# Recognition of RsfS by a nanobody

The site on the bacterial ribosomal silencing factor RsfS posed a problem of mixed chemistry. Its strands and neighbouring helices presented aromatic and aliphatic side chains close to acidic ones, so a binder had to cover nonpolar surface without leaving charges buried and unpaired. Every structure and outcome described here came from computation, and none from an assay.

Target sequence: MTEEDAYKTARQVVEYALTKKAQDIWLMHIGHLSSIADYFVICQGDSEVQVRAIADAIVDGMQDEGVQVWHREGYDYLHWVLLDYVDVVVHVFHKDTRPFYGLERLWGDAEKEIFSE

Starting nanobody: QLQLVETGGGLVKPGGSLRLSCVVSGFTVRGHLMAWVRQAPGKELEWVSTIIGLAGATQYEDSVRGRFTISTDNAKNTLYLQMSSLKPEDTAVYYCARARGPFPDDYDGFDPWGQGTQVTVSS

Predicted complex (target, then binder):
């Protein structure tokens, strides 16, 4: 996947997250800082139910676009759901958990785009 | 068949160093929350450290912060704990485990666990 293709994937993820009112959506360009991924998409829900709804909307919507999630984690507790699209990693946090990990500060040198409805 | 195998424990003098390894089979360390947990003789389990490779994130229990480093080698599917400046109070059996969520002491949710490796820090 090229960086251009990864960016399109990340933007598509943002669109699906917005359909479930995900808040404080950050699209961060990681690829020049680390080999983990080209982009992170970080967002949050107010409840475990909303975190599940956001994660499901992303997985289902991306599958309809022909993009299969490689691996997913965190569905048992719904406080930090990780969706691995290889060059794009999606982080769906419960609002209470996001500040403890502070991924935005950890990757503070990354270029970013912020989305809301 | 999920399996975690710890190695690298042993007897070491105070101030010394050890590197623990946890070789994982049946799932990938990259995609999971991985933890080290220890149990001193007669004590309850104590969370030591967690790594989330997909986030580039690590967390440490306060008494080990700055002395221990958790890491992974995704190509070898292996979790590590580099321990330095070891103290007698670090004496314990060290387990690696797959965590279920971001909460470090939710041990009922950890699955699978390794068999453990003994670390003894003594003069």
């Amino acid at each position: 996947m090229t960086e251009e293709d990864a960016y399109k994937t990340a933007r598509q993820v943002v669109e699906y997250a917005l359909t479930k009112k995900a808040q404080d959506i950050w699209l961060m360009h990681i690829g020049h800082l680390s080999s983990i991924a080209d982009y992170f998409v970080i967002c949050q829900g107010d409840s475990e139910v909303q975190v599940r709804a956001i994660a499901d909307a992303i997985v289902d919507g991306m599958q309809d676009e022909g993009v299969q999630v490689w691996h997913r984690e965190g569905y048992d507790y719904l406080h930090w759901v990780l969706l691995d699209y290889v060059d794009v990693v999606v982080h769906v946090f419960h609002k209470d958990t996001r500040p403890f990990y502070g991924l935005e500060r950890l990757w503070g040198d990354a270029e970013k785009e912020i989305f809301s409805e | 068949q999920l399996q975690l195998v710890e190695t690298g424990g042993g007897l070491v003098k105070p101030g010394g160093s050890l590197r623990l390894s946890c070789v994982v089979s049946g799932f990938t360390v990259r995609g999971h929350l991985m933890a080290w947990v220890r149990q001193a003789p007669g004590k309850e389990l104590e969370w030591v450290s967690t790594i989330i490779g997909l986030a580039g994130a690590t967390q440490y229990e306060d008494s080990v912060r700055g002395r221990f480093t958790i890491s992974t080698d995704n190509a070898k599917n292996t979790l590590y704990l580099q321990m330095s400046s070891l103290k007698p109070e670090d004496t314990a059996v060290y387990y690696c485990a797959r965590a279920r969520g971001p909460f470090p002491d939710d041990y009922d949710g950890f699955d699978p666990w390794g068999q453990g490796t003994q670390v003894t820090v003594s003069s």

Residues are numbered sequentially along each chain, without an antibody scheme. In the starting binder, R30 of CDR1 formed a salt bridge with target D84, while I52, L54 and A55 of CDR2 lay against a patch around target W80 and L82. P102 of CDR3 reached target Y101. Each mutant was compared with its parent sequence, the best design up to that point.

## P102M

The predicted affinity with P102M showed no real departure from the parent sequence. In CDR3, proline had rested against target H79, T97 and Y101, with a backbone hydrogen bond to Y101. Methionine lay against Y77 and H79, while binder Q59 gained a hydrogen bond to the backbone of target F100. The exchange appeared even, and proline stayed.

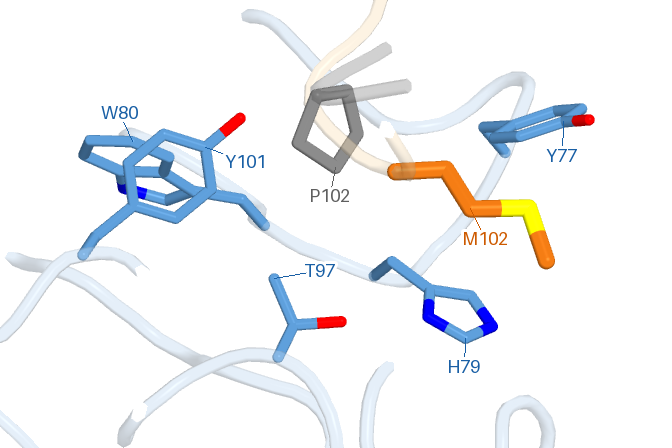
P102M is shown with the old side chain in gray, the new one in orange, and target Y77, H79, W80, T97 and Y101 in blue. Dashes in these pictures mark polar contacts in a single prediction; the discussion ignores those that don't recur across predictions.

## R30S and A55K

With R30S and A55K in the binder, the computed verdict was that binding worsened. R30 had held target D84 and the I36 backbone, and A55 had sat against target W80 and L103. The mutant could not be placed reliably. A lost salt bridge or a lysine crowded into nonpolar surroundings could have been responsible, and neither mutation was kept.

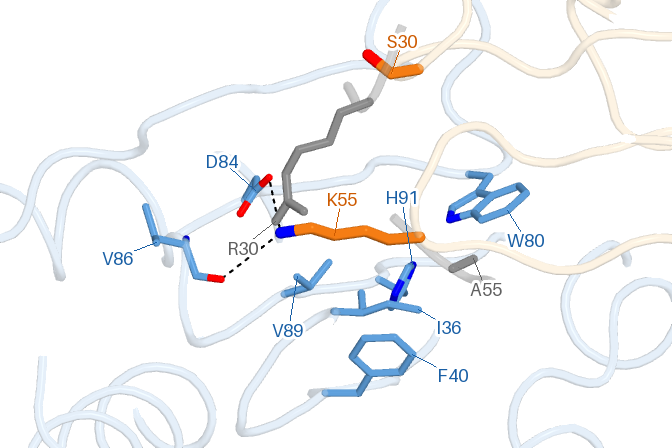
R30S and A55K are shown with target I36, W80, D84 and nearby residues.

## L54H and A55L

Carrying L54H and A55L, the binder was expected to attach less firmly. L54 had lain across target L82, D84 and V89, with A55 beside it against target W80. No dependable arrangement emerged for the mutant. Histidine added polarity and leucine added bulk, either of which might have spoiled the fit of CDR2. Both were dropped.

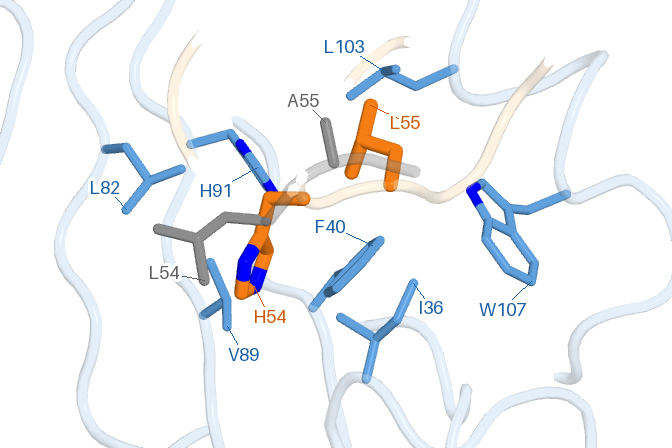
L54H and A55L are shown among target residues including L82, V89, L103 and W107.

## L33F and L54I

L33F with L54I was modelled as a probable impairment of binding. L33 in CDR1 had only grazed target E73 and L82, whereas L54 had made firm contact with L82, D84 and V89. Isoleucine branches closer to the backbone and may have fitted less well, but the uncertain structure left the two effects unresolved. The parent sequence stood.

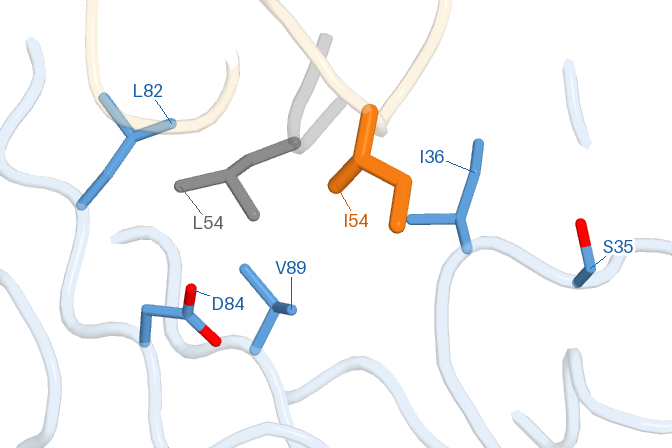
L54I is laid onto the earlier design's pose, beside target S35, I36, L82, D84 and V89.

## G53E

When G53E was introduced, predicted binding stayed about the same. Glycine and glutamate alike only brushed target I36, suggesting that this CDR2 position had room for a side chain but gained little from this one. Glycine was retained.

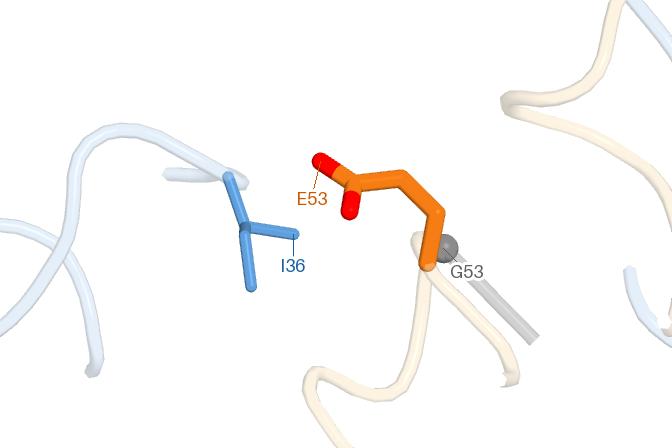
G53E is shown beside target I36.

## A55V

For A55V, computed affinity declined from that of the parent sequence. Alanine had nestled against target W80 and L103 while its backbone hydrogen-bonded to W107. The mutant had no trustworthy placement, but as a lone mutation it suggested that even two extra methyl groups were too much here. It was not carried forward.

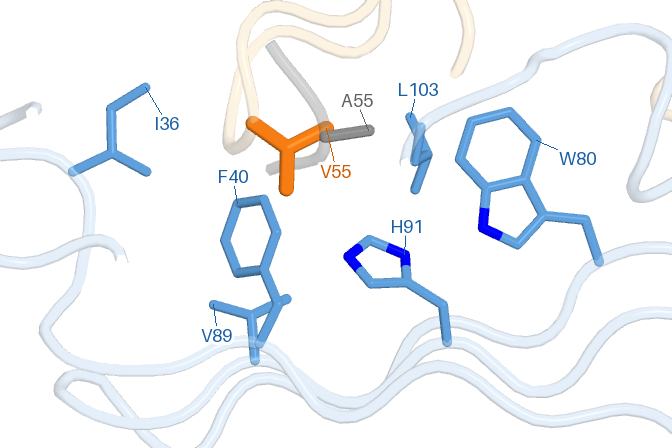
A55V is shown with target I36, F40, W80, V89, H91 and L103.

## I52M

The verdict on I52M was that predicted binding improved. In CDR2, isoleucine had touched target W80 and Y101; methionine kept W80 and reached L82. Binder Q59 gained a hydrogen bond to the target F100 backbone, while binder P102 lost its packing against target T97 and Y101. A flexible, unbranched chain probably followed the strand surface better. This mutant became the parent sequence.

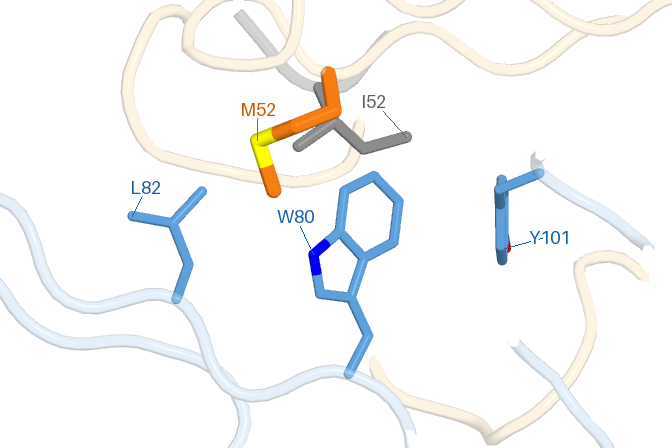
I52M is shown with target W80, L82 and Y101.

## A55E

Carrying A55E, the binder was predicted to attach far less firmly. Alanine's contacts with target W80, L103 and W107 gave way to a complex too uncertain to interpret. Glutamate presumably brought both excess bulk and a charge that was costly to bury, and it was discarded.

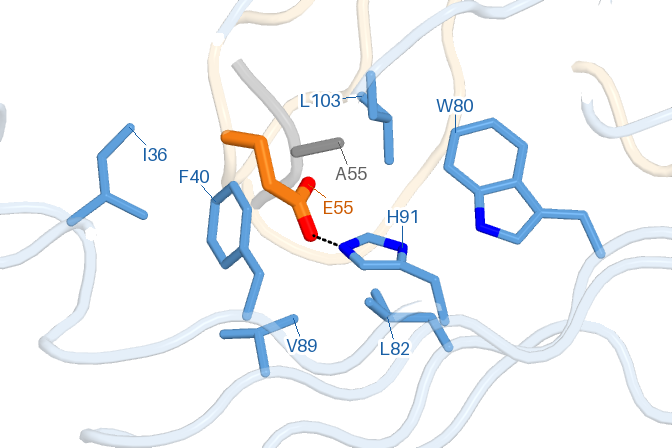
A55E is shown among target residues including F40, W80, L82 and L103.

## L33F and P102M

Together, L33F and P102M gave a probable improvement in modelled binding. Binder position 33 exchanged contact with target Y101 for E73 and W80, while position 102 moved from target Y77 and H79 onto W80 and Y101. Binder R30 added a hydrogen bond to the target V86 backbone, binder H32 left target E73 for H71, and binder Q59 lost its bond to target F100.

The two new side chains may have cooperated in enclosing W80, although neither was tested alone on this parent. Both were carried forward. The result also made L54I the likelier liability in its earlier pairing with L33F.

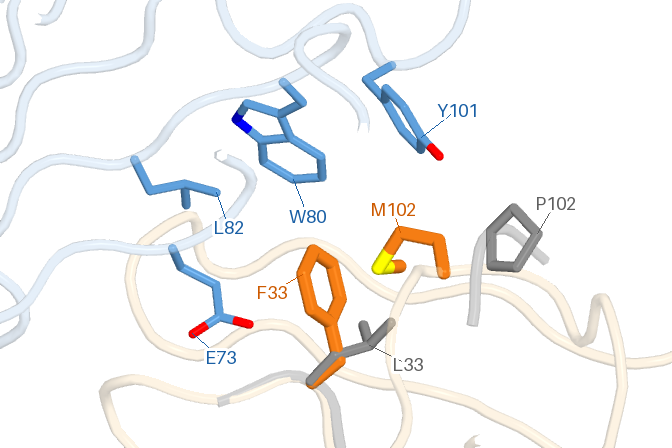
L33F and P102M are shown with target E73, W80, L82 and Y101, the old binder laid onto the new pose.

## D105L

With D105L, expected affinity scarcely departed from that of the parent sequence. Neither aspartate nor leucine made lasting contact with the target from this CDR3 position, which probably explained the indifference to charge. Aspartate stayed.

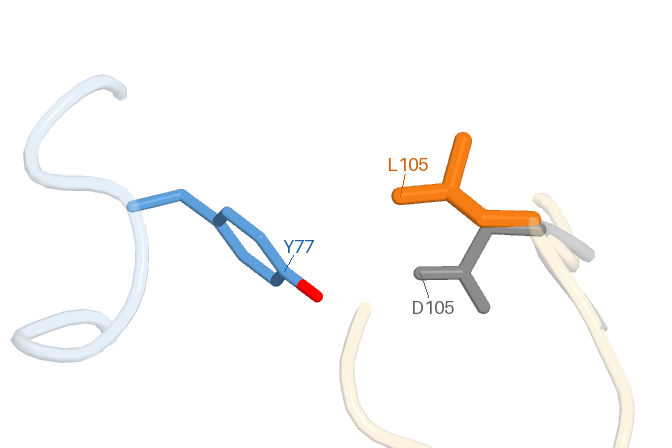
D105L is shown with target Y77.

## L54T and M102L

With L54T and M102L in the binder, computed binding worsened greatly. Threonine kept target L82 and V89 but no longer reached D84, and leucine at 102 kept target Y101 but lost W80. A new contact between binder R30 and target W70 did not compensate. Thinner packing at either position could have caused the decline, and both mutations were dropped.

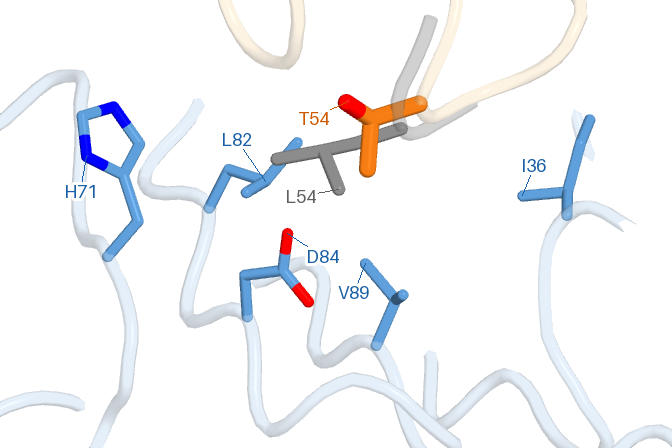
L54T is shown with target I36, H71, L82, D84 and V89.

## G31N and G56L

Bearing G31N and G56L, the binder was expected to hold much less firmly. The backbone of G31 in CDR1 had hydrogen-bonded to target H71, and G56 in CDR2 had skimmed target I36, L106 and W107. The mutant's position remained unresolved. Either glycine may have allowed a close approach or a backbone turn that larger residues resisted, and both were retained.

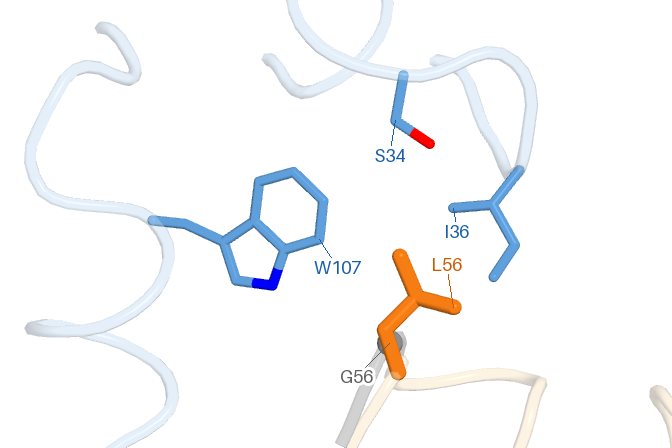
G56L is shown with target S34, I36 and W107.

## R30A and R100S

R30A with R100S amounted to a severe impairment of predicted binding. Neither new residue held a stable contact. R30 had supplied the salt bridge to target D84 and hydrogen bonds to the I36 and V86 backbones, whereas R100 in CDR3 had merely grazed target Y77. Losing R30 was thus the more plausible cause, though it was not isolated. Both arginines stayed.

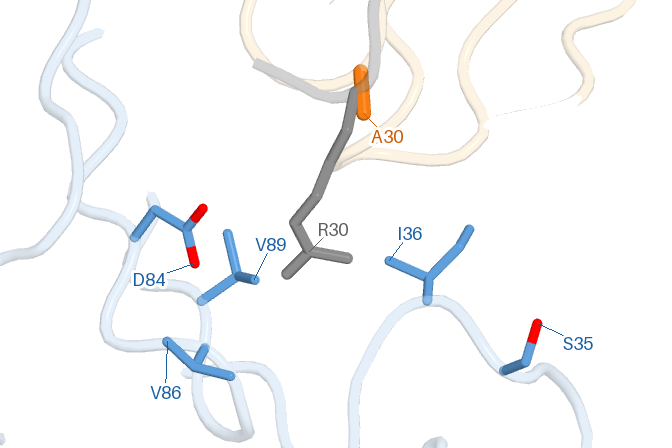
R30A is shown with target S35, I36, D84, V86 and V89.

## G56M and R100L

When G56M and R100L were introduced, modelled binding weakened sharply. Glancing contacts became closer ones, with methionine against target I36 and W107 and leucine against target Y77. However, the backbone hydrogen bond from binder A55 to target W107 disappeared. Bulk at 56 may have displaced the loop, at a cost that added packing could not repay. The pair was set aside.

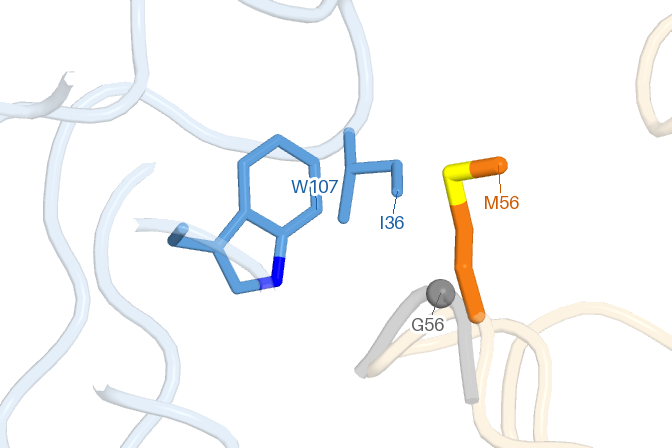
G56M is shown with target I36 and W107.

## A57Y and F103I

For A57Y with F103I, predicted affinity improved over the parent sequence. A57 in CDR2 had lightly touched target W80, L103 and L106, and tyrosine now rested against Y101. In CDR3, isoleucine gave up the contact that F103 had made with target F100. The new aromatic pairing may have outweighed that loss, but neither mutation was tested separately. Both entered the parent sequence.

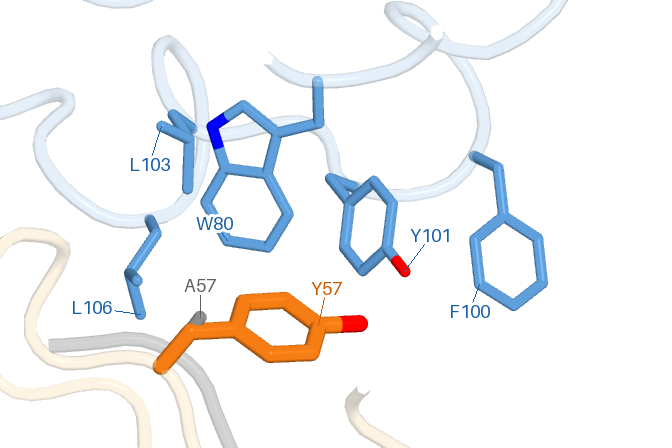
A57Y is shown with target W80, F100, Y101, L103 and L106.

## A55G and D105F

The computed verdict on A55G with D105F was much worse binding. Glycine lost alanine's packing against target W80 and L103 and its backbone bond to W107. Binder F105, at a previously unengaged position, met target H71 as binder H32 left it, and binder Y57 gained target W80. Removing the methyl group probably left a gap and loosened the loop, although D105F may have contributed. Neither was kept.

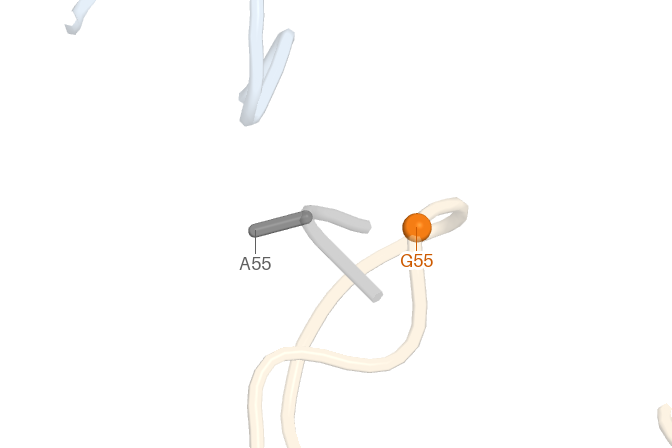
A55G is shown with the old binder laid onto the new pose and no target residue near enough to draw.

## The resulting design

The best design carried L33F, I52M, A57Y, P102M and F103I. It ranked far above the starting nanobody in predicted binding, and its interface was modelled with confidence.

Final sequence: QLQLVETGGGLVKPGGSLRLSCVVSGFTVRGHFMAWVRQAPGKELEWVSTIMGLAGYTQYEDSVRGRFTISTDNAKNTLYLQMSSLKPEDTAVYYCARARGMIPDDYDGFDPWGQGTQVTVSS

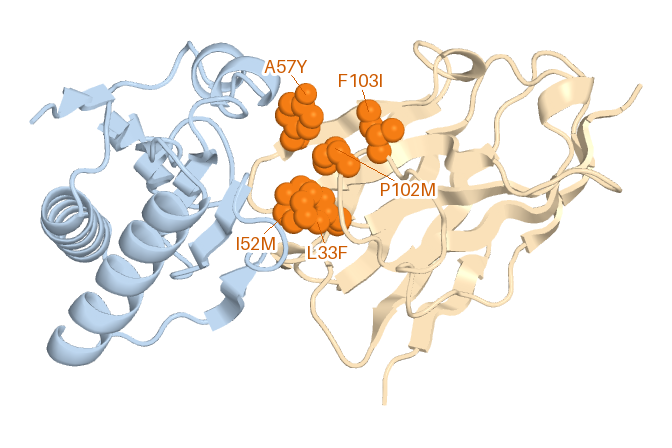
The whole final complex is shown with the target in pale blue, the binder in pale orange and the side chains that differ from the start as orange spheres.

## What RsfS asked of a binder

The predictions favored a close nonpolar cover around target W80, L82 and Y101. Methionine at binder position 52 was the one gain shown in isolation. Aromatic residues at 33 and 57 and methionine at 102 completed the cover, each having arrived in a pair of mutations. In CDR2, the favored binder kept leucine at 54, against target L82, D84 and V89, and alanine at 55, where a single methyl group appeared to be the best fit.

At the polar edge, the predictions favored arginine at binder position 30, paired with target D84 and nearby backbone. Binder G31 and H32 engaged target H71, and binder R100 formed a salt bridge with target D76 in the final model, although its worth was not tested there.

The clearest thing to avoid was a larger or charged residue at binder position 55. Paired mutations also argued against glycine there, against replacing R30 or L54, and against adding side chains at G56 or possibly G31. Glutamate at 53 and leucine at 105, which scarcely met the target, made little predicted difference.